# Editing a minibinder against a bacterial transcriptional repressor

The surface this binder covers is a patchwork of helices and loops, where leucines lie among arginines and small polar residues. It belongs to a transcriptional repressor from Betaproteobacteria, and the sequence used here may be just one domain of that protein.

Target sequence: MIRGVGARLTGPRLRVLSELLRADQALTHLDLQRRVEDGAEAIDRVTLYRVLDWLADNGLAHRVAGPDRVFRFSARSTETPHGHFRCVQCGRMYCLGASADLARSVLATLPDGFTEQRVEVTVSGLCADCAPAH

The binder has 94 residues and is built around β-strands.

Starting sequence: GPPSKIFEINIGQQVKVKSKDGSKAFYVILAEDEDGDPYRADASVFDVKKNEWKKFSLSANAKEPTEYKSGDVILKLSLFKNPNGFLRLRIIQV

The two are predicted to dock like this:
């Protein structure tokens, strides 16, 4: 089922998607607000929430809850699942590479009779900027 | 040269394409035709570094691929209808 993506990619949807596609990391609503609040195609906060929900619902973005219970968004590729890294010090979330082996390993741990809908993996630790120097 | 790289996506999907040296990234997204034509679809190409979109209105009846070119990156875009009647985009990175 093609759910809504085919209807159209409007200016606000393209603008928010472009910010997600350019990011090296998963972004919060606040991060995205700062990126889109100025300029010729400025997007208000209410529209930003609606666009992010639309992108996630239509498979163009991943919504991941961080340890602070704040959702973060990254652009979704056709390769799934892929992981995220969360730095416990600075709070940044990074997109890691996708791996079919990752999905297989996680699914092998499911109890009998459980059926997965989605696999999401997050690694927590210190990023290169927060890790001790060598 | 090296072999061409081929990607195929359905309506509602996106795929990342990197330049041969990995220094540039592009995304190709296939969306339904705005007027609902069952033989047409819109391909949008995003150049990550330039922060620029380019949109192509494609037809499954076209005789030749549509070409996207940005620097040394060349993508050939062909829309087709698979045997089940669904539109797909073939992307060939030259």
């Amino acid at each position: 089922m093609i759910r809504g993506v085919g209807a159209r990619l409007t200016g606000p949807r393209l603008r928010v998607l472009s910010e997600l596609l350019r990011a090296d990391q998963a972004l919060t609503h606040l991060d995205l607000q700062r990126r889109v609040e100025d300029g010729a195609e400025a997007i208000d906060r209410v529209t930003l929430y609606r666009v992010l929900d639309w992108l996630a619902d239509n498979g163009l973005a991943h919504r991941v809850a961080g340890p602070d219970r704040v959702f973060r968004f990254s652009a979704r590729s056709t390769e799934t699942p892929h992981g995220h890294f969360r730095c416990v010090q600075c709070g940044r979330m990074y997109c890691l590479g996708a791996s079919a082996d990752l999905a297989r390993s996680v699914l092998a741990t499911l109890p009998d009779g459980f059926t997965e809908q989605r696999v999401e993996v997050t690694v927590s630790g210190l990023c290169a900027d927060c890790a001790p120097a060598h | 040269g090296p072999p061409s790289k081929i990607f195929e996506i359905n309506i509602g999907q996106q795929v990342k394409v990197k330049s041969k040296d990995g220094s540039k990234a592009f995304y190709v997204i296939l969306a339904e035709d705005e007027d609902g034509d069952p033989y047409r679809a819109d391909a949008s190409v995003f150049d990550v570094k330039k922060n620029e979109w380019k949109k192509f209105s494609l037809s499954a009846n076209a005789k030749e691929p549509t070409e996207y070119k940005s620097g040394d990156v060349i993508l050939k875009l062909s829309l087709f209808k698979n045997p089940n009647g669904f539109l797909r985009l073939r992307i060939i990175q030259v």

A script makes each mutant from the best design so far, called the parent sequence. All structures and outcomes here are computed predictions, and real binding may differ.

## 1. Ile29Glu + Asn51Gln

Binder residues Ile29 and Asn51 sit on strands 3 and 5, with no contacts to assign because the starting design has no reliable placement on the target. The mutant is inferior by the score. Its placement is also uncertain, so contacts cannot explain the loss.

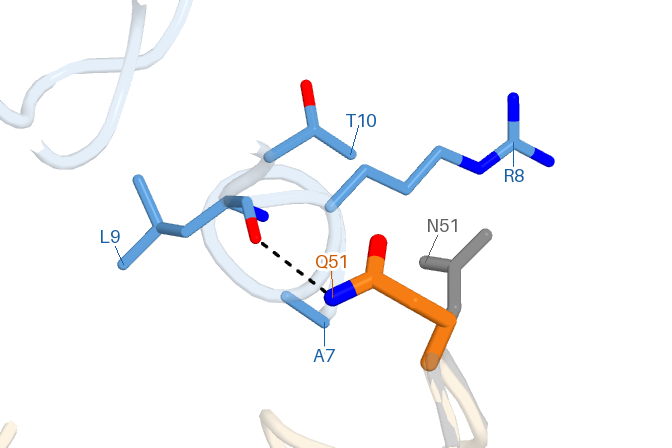
Asn51Gln with the old binder overlaid on the new pose, showing the old side chain in gray, the new in orange and target Ala7 to Thr10 in blue. These views use one predicted model apiece and draw its polar contacts as dashes; only those that persist from model to model count as bonds in the text.

## 2. Gln14Ile

On strand 2 of the still unplaced binder, polar Gln14 becomes a branched hydrophobic residue. The edit is predicted to boost binding, and this mutant becomes the parent sequence.

A defined complex now appears. Ile14 rests against target Leu17 and Leu60, while its backbone hydrogen-bonds to that of target Thr78. Isoleucine favors β-strands and suits leucine neighbors, so it may both steady the strand and cover a greasy patch.

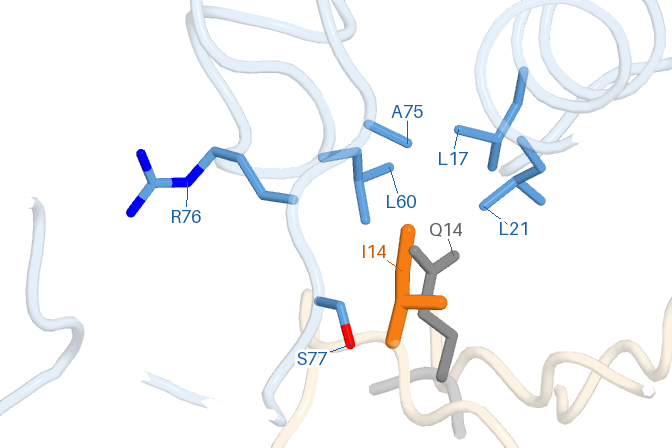
Gln14Ile beside target Leu17, Leu21, Leu60 and Ala75 to Ser77.

## 3. Asn10Ser + Phe26Tyr

Neither Asn10, in a binder loop, nor Phe26, on strand 3, holds a lasting contact with the target. The prediction is essentially unchanged, and the parent sequence stays. Although the binder shifts, neither new side chain finds a steady partner.

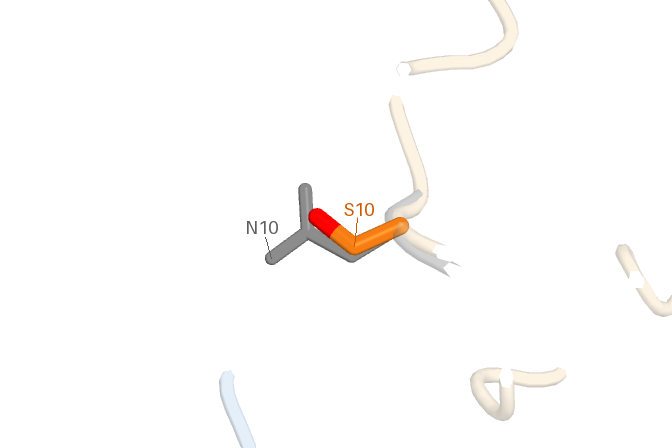
Asn10Ser with the old binder overlaid on the new pose and no target residue near enough to draw.

## 4. Lys16Leu

Lys16 lies on binder strand 2 without consistently reaching the target. Leucine comes out level and is not kept. It only grazes target Glu79, a charged residue with little to offer a hydrophobic side chain.

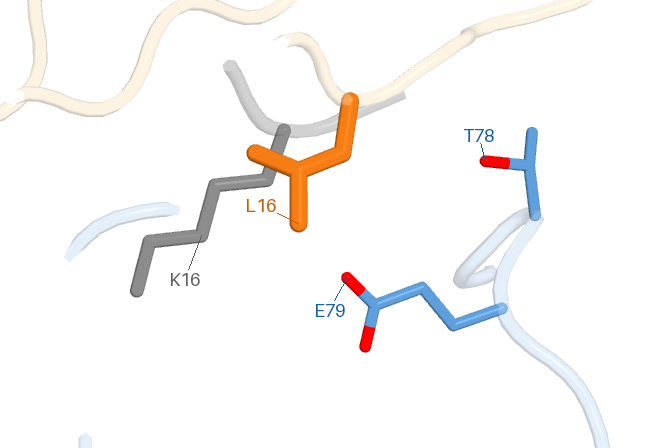
Lys16Leu near target Thr78 and Glu79.

## 5. Lys55Tyr

The binder's Lys55, on strand 5, has no regular target partner. By the score, the swap is a draw, so lysine remains. Tyrosine finds no partner either, and binder Ile29 loses its contact with target Leu60 at no evident cost.

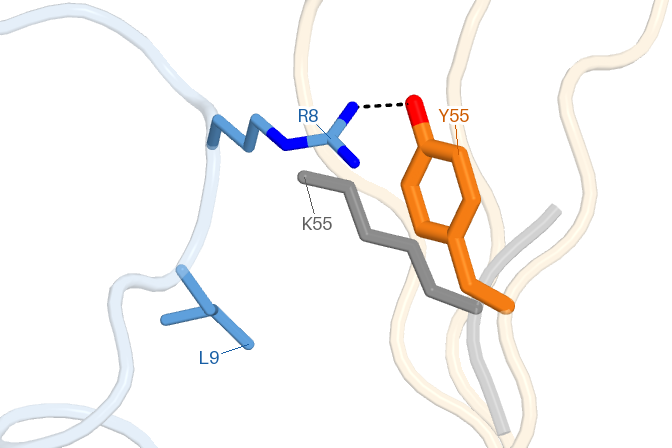
Lys55Tyr with target Arg8 and Leu9.

## 6. Ile9Arg + Tyr27Gln + Lys55Gly

In the parent sequence, Ile9 on strand 1 brushes target Thr78, Tyr27 on strand 3 leans on target Leu21, and Lys55 makes no steady contact. The result is a large predicted loss, and the binder can no longer be placed reliably. Glycine in a strand and the removal of two largely hydrophobic side chains could weaken the fold, but no single edit can be blamed.

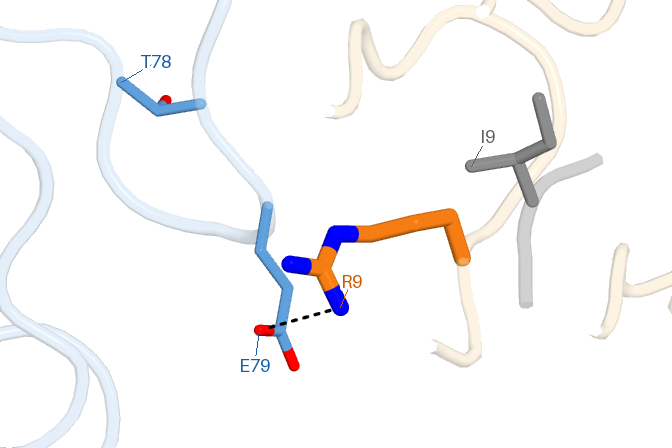
Ile9Arg near target Thr78 and Glu79.

## 7. Gln13Tyr + Trp53Met

Binder Gln13, on strand 2, lies against target Thr78. Trp53, on strand 5, spans target Leu14, Leu17, Ser18 and Leu21 and hydrogen-bonds to the backbone of that Leu14. This mutant comes out behind in the prediction.

No dependable binding mode remains. Methionine has neither tryptophan's broad ring nor its hydrogen-bond donor, a plausible cause, though the edit at position 13 may contribute.

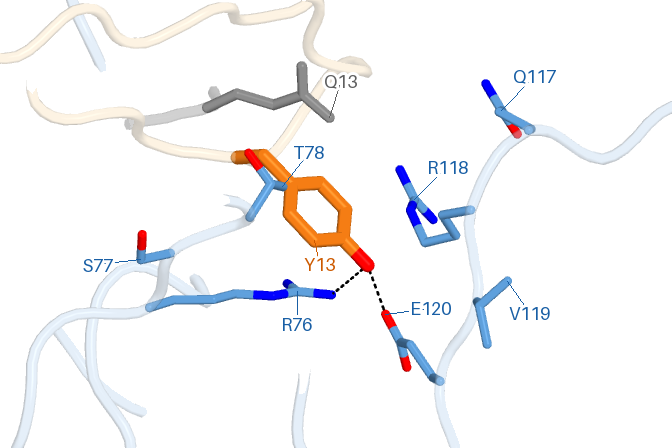
Gln13Tyr with target Arg76 to Thr78 and Gln117 to Glu120.

## 8. Ile14Phe + Phe46Met

The binder's Ile14 meets target Leu17, Leu60 and Thr78, while Phe46 on strand 4 covers target Ser18, Leu21 and Arg22. Together, the edits are predicted to diminish binding sharply, leaving the complex ill defined. Phenylalanine may be too bulky at position 14, or methionine may be a poor substitute for a flat ring against the helix.

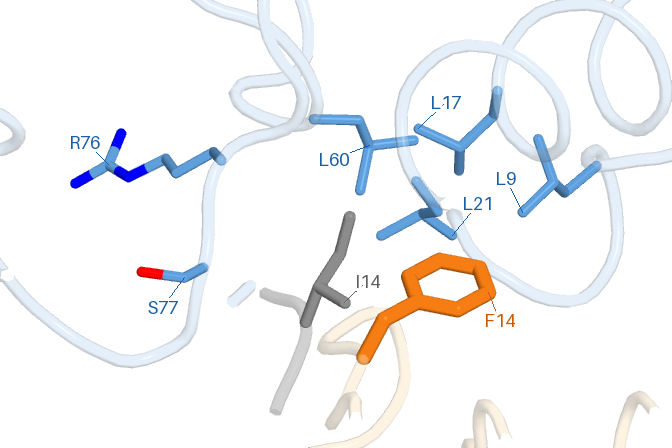
Ile14Phe among target Leu9, Leu17, Leu21, Leu60, Arg76 and Ser77.

## 9. Tyr27Glu + Glu32Pro + Glu34Asp

Binder Tyr27 contacts target Leu21. In a binder loop, Glu32 skims target Gly4 and Ala7, and Glu34 lies along target Arg8. The mutant falls far behind in the prediction and has no trustworthy placement. A charge beside leucine or a proline constraining the loop could be responsible, but the effects are not separated here.

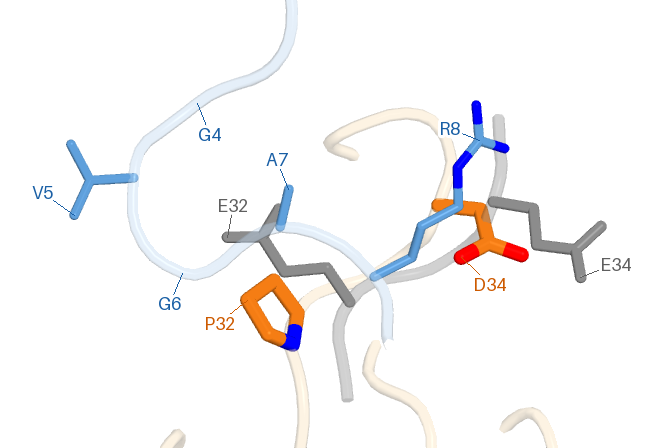
Glu32Pro and Glu34Asp beside target Gly4 to Arg8.

## 10. Tyr27Ser

This time the binder's Tyr27, neighbor to target Leu21, changes alone. The score hardly moves, and the parent sequence keeps tyrosine. Serine still contacts Leu21, suggesting that the ring is dispensable and that its removal alone does not explain mutants 6 and 9.

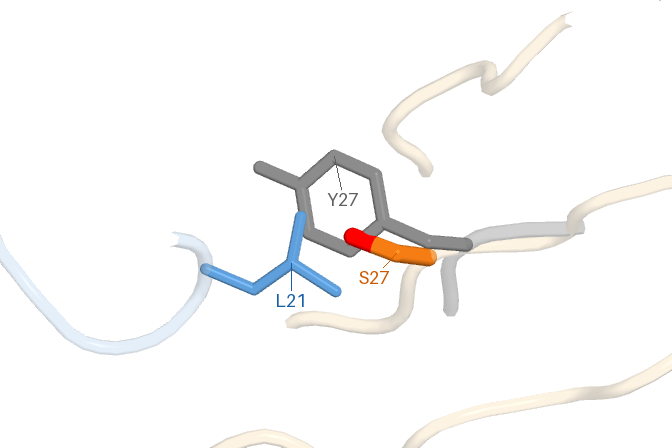
Tyr27Ser next to target Leu21.

## 11. Ile9Leu

Binder Ile9, at the fringe of target Thr78, is exchanged for its isomer. There is neither a predicted gain nor a loss, and the edit is dropped.

The new leucine has no steady target contact. Elsewhere, binder Ile14 trades target Leu17 and Leu60 for Leu21, and binder Glu32 gains a hydrogen bond to the backbone of target Gly4. These changes may cancel out.

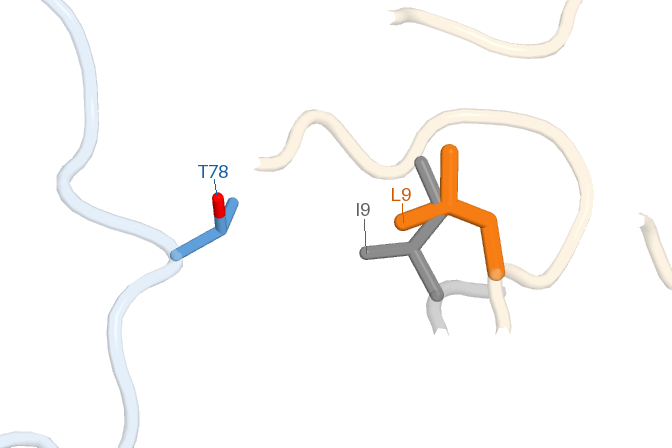
Ile9Leu near target Thr78.

## 12. Ala31Met

Ala31, on binder strand 3, only just reaches target Leu9. Methionine is superior by the score and joins the parent sequence.

The longer side chain nestles against target Leu9 and Leu60, probably filling hydrophobic space that alanine leaves open. That seems to outweigh the contacts lost between binder Ile14 and target Leu17, and between binder Ile29 and target Leu60.

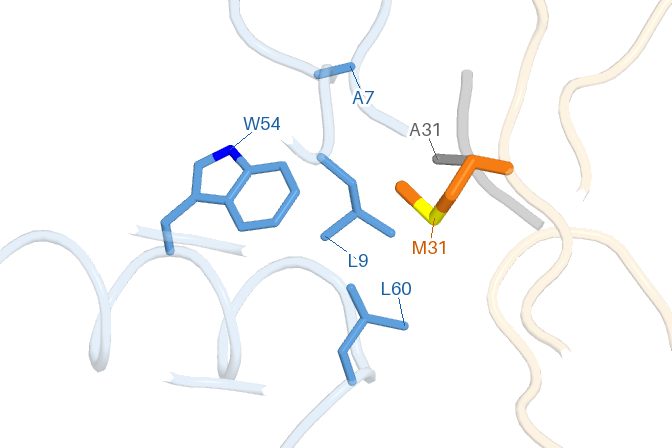
Ala31Met among target Ala7, Leu9, Trp54 and Leu60.

## 13. Val15Ile + Phe46Arg

Binder Val15, on strand 2, makes glancing contact with target Thr78, and binder Phe46 lies across target Ser18, Leu21 and Arg22. A steep predicted loss follows, with no reliable placement. Arginine is the likelier culprit, since it replaces an aromatic face with a positive charge near target Arg22, although the milder Val15Ile is not ruled out.

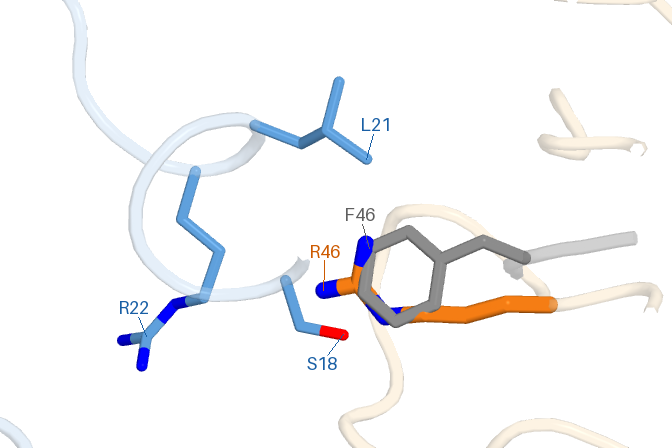
Phe46Arg with target Ser18, Leu21 and Arg22.

## 14. Gly12Ser + Glu34Asp

Gly12, on binder strand 2, lightly touches target Asn58, Gly59 and Leu60. Binder Glu34 rests against target Arg8 and by now forms a salt bridge with it. The mutant comes out ahead in the prediction, and both edits are carried forward.

Ser12 and Asp34 keep the same contacts, leaving the gain unexplained. Glu34Asp also appears in mutant 9, a reminder that a losing combination can contain an acceptable edit.

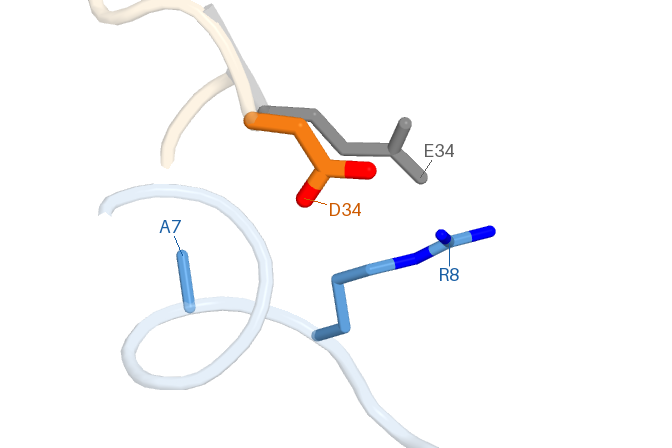
Glu34Asp near target Ala7 and Arg8, with the old binder overlaid on the new pose.

## 15. Gln13Glu + Ser44Tyr + Leu87Tyr

On the binder, Gln13 contacts target Thr78, Ser44 on strand 4 grazes target Leu9, and Leu87 on strand 8 has no steady target partner. The combination is predicted to boost binding, so all three edits enter the parent sequence.

The binder shifts, and Tyr44 settles against target Leu9 and Leu14, while Glu13 and Tyr87 make no lasting target contact. A ring covering leucines is an appealing explanation, but Ser44Tyr is not tested alone.

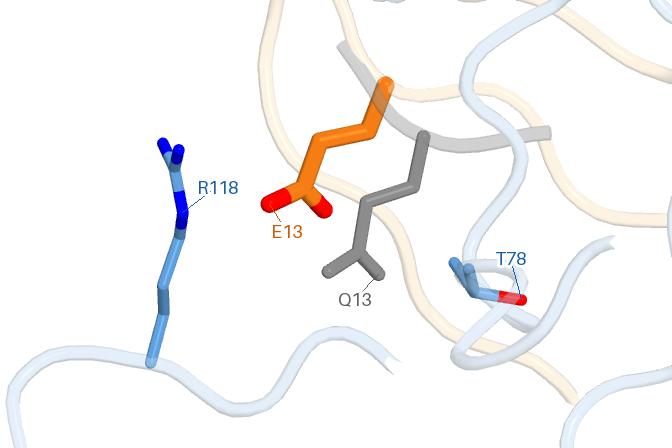
Gln13Glu with target Thr78 and Arg118.

## 16. Ile14Thr + Ile29Val + Val48Asp

Binder Ile14 now sits against target Leu60 and Ser77 and keeps its backbone hydrogen bond to Thr78. Binder Ile29 contacts target Leu9 and Leu17, and Val48, in a binder loop, brushes target Arg22. By the score this mutant is inferior, and the parent sequence stands.

Thr14 preserves the backbone pairing but loses the packing, and the shorter Val29 only skims target Leu9, Leu17 and Leu60. Asp48 gains a salt bridge and a backbone hydrogen bond to target Arg22. The new polar contacts apparently fail to repay the lost hydrophobic ones.

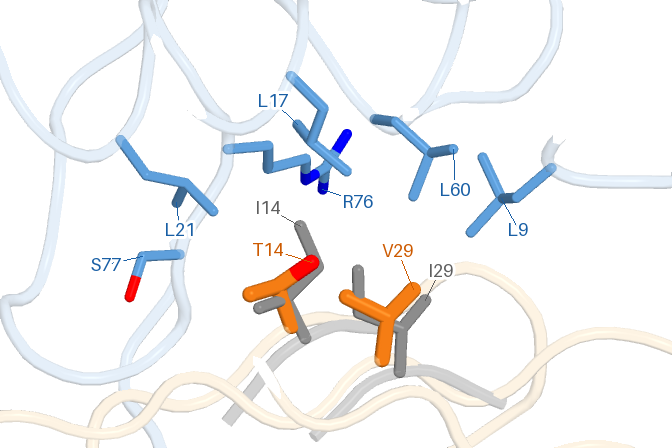
Ile14Thr and Ile29Val among target Leu9, Leu17, Leu21, Leu60, Arg76 and Ser77.

## What this target wants from a binder

The best design is mutant 15, far ahead of the start in the prediction. It carries Gly12Ser + Gln13Glu + Gln14Ile + Ala31Met + Glu34Asp + Ser44Tyr + Leu87Tyr, and its interface is modelled with confidence.

Final sequence: GPPSKIFEINISEIVKVKSKDGSKAFYVILMEDDDGDPYRADAYVFDVKKNEWKKFSLSANAKEPTEYKSGDVILKLSLFKNPNGFYRLRIIQV

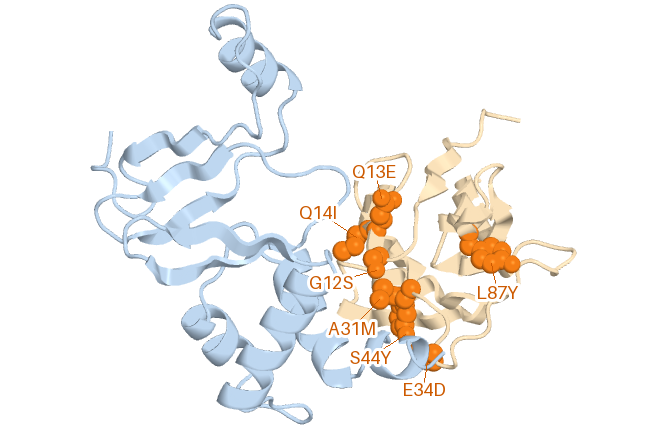
The whole final complex, with the target in pale blue, the binder in pale orange and side chains that differ from the start as orange spheres.

The predictions favor strands that lay hydrophobic side chains over the target's leucines. The clearest evidence comes from single edits: isoleucine at binder position 14, where the backbone also pairs with target Thr78, and methionine at 31, reaching target Leu9 and Leu60. Binder Ile29 extends this patch to target Leu17.

Aromatic rings appear to suit the target helix running through Leu14 to Arg22, which the binder covers with Tyr44, Phe46 and Trp53, though that evidence comes from combined edits. At the rim, acidic binder residues Glu32 and Asp34 meet target Arg3 and Arg8, and binder Asn51 meets target Arg22. Binder position 27 accepts either tyrosine or serine.

The predictions disfavor combinations that replace binder Phe46 or Trp53, or that make position 14 bulkier or more polar. Edits confined to residues with little target contact tend to change little unless the new side chain reaches a suitable partner. Above all, the predictions favor keeping the leucines covered, even when a new salt bridge is on offer.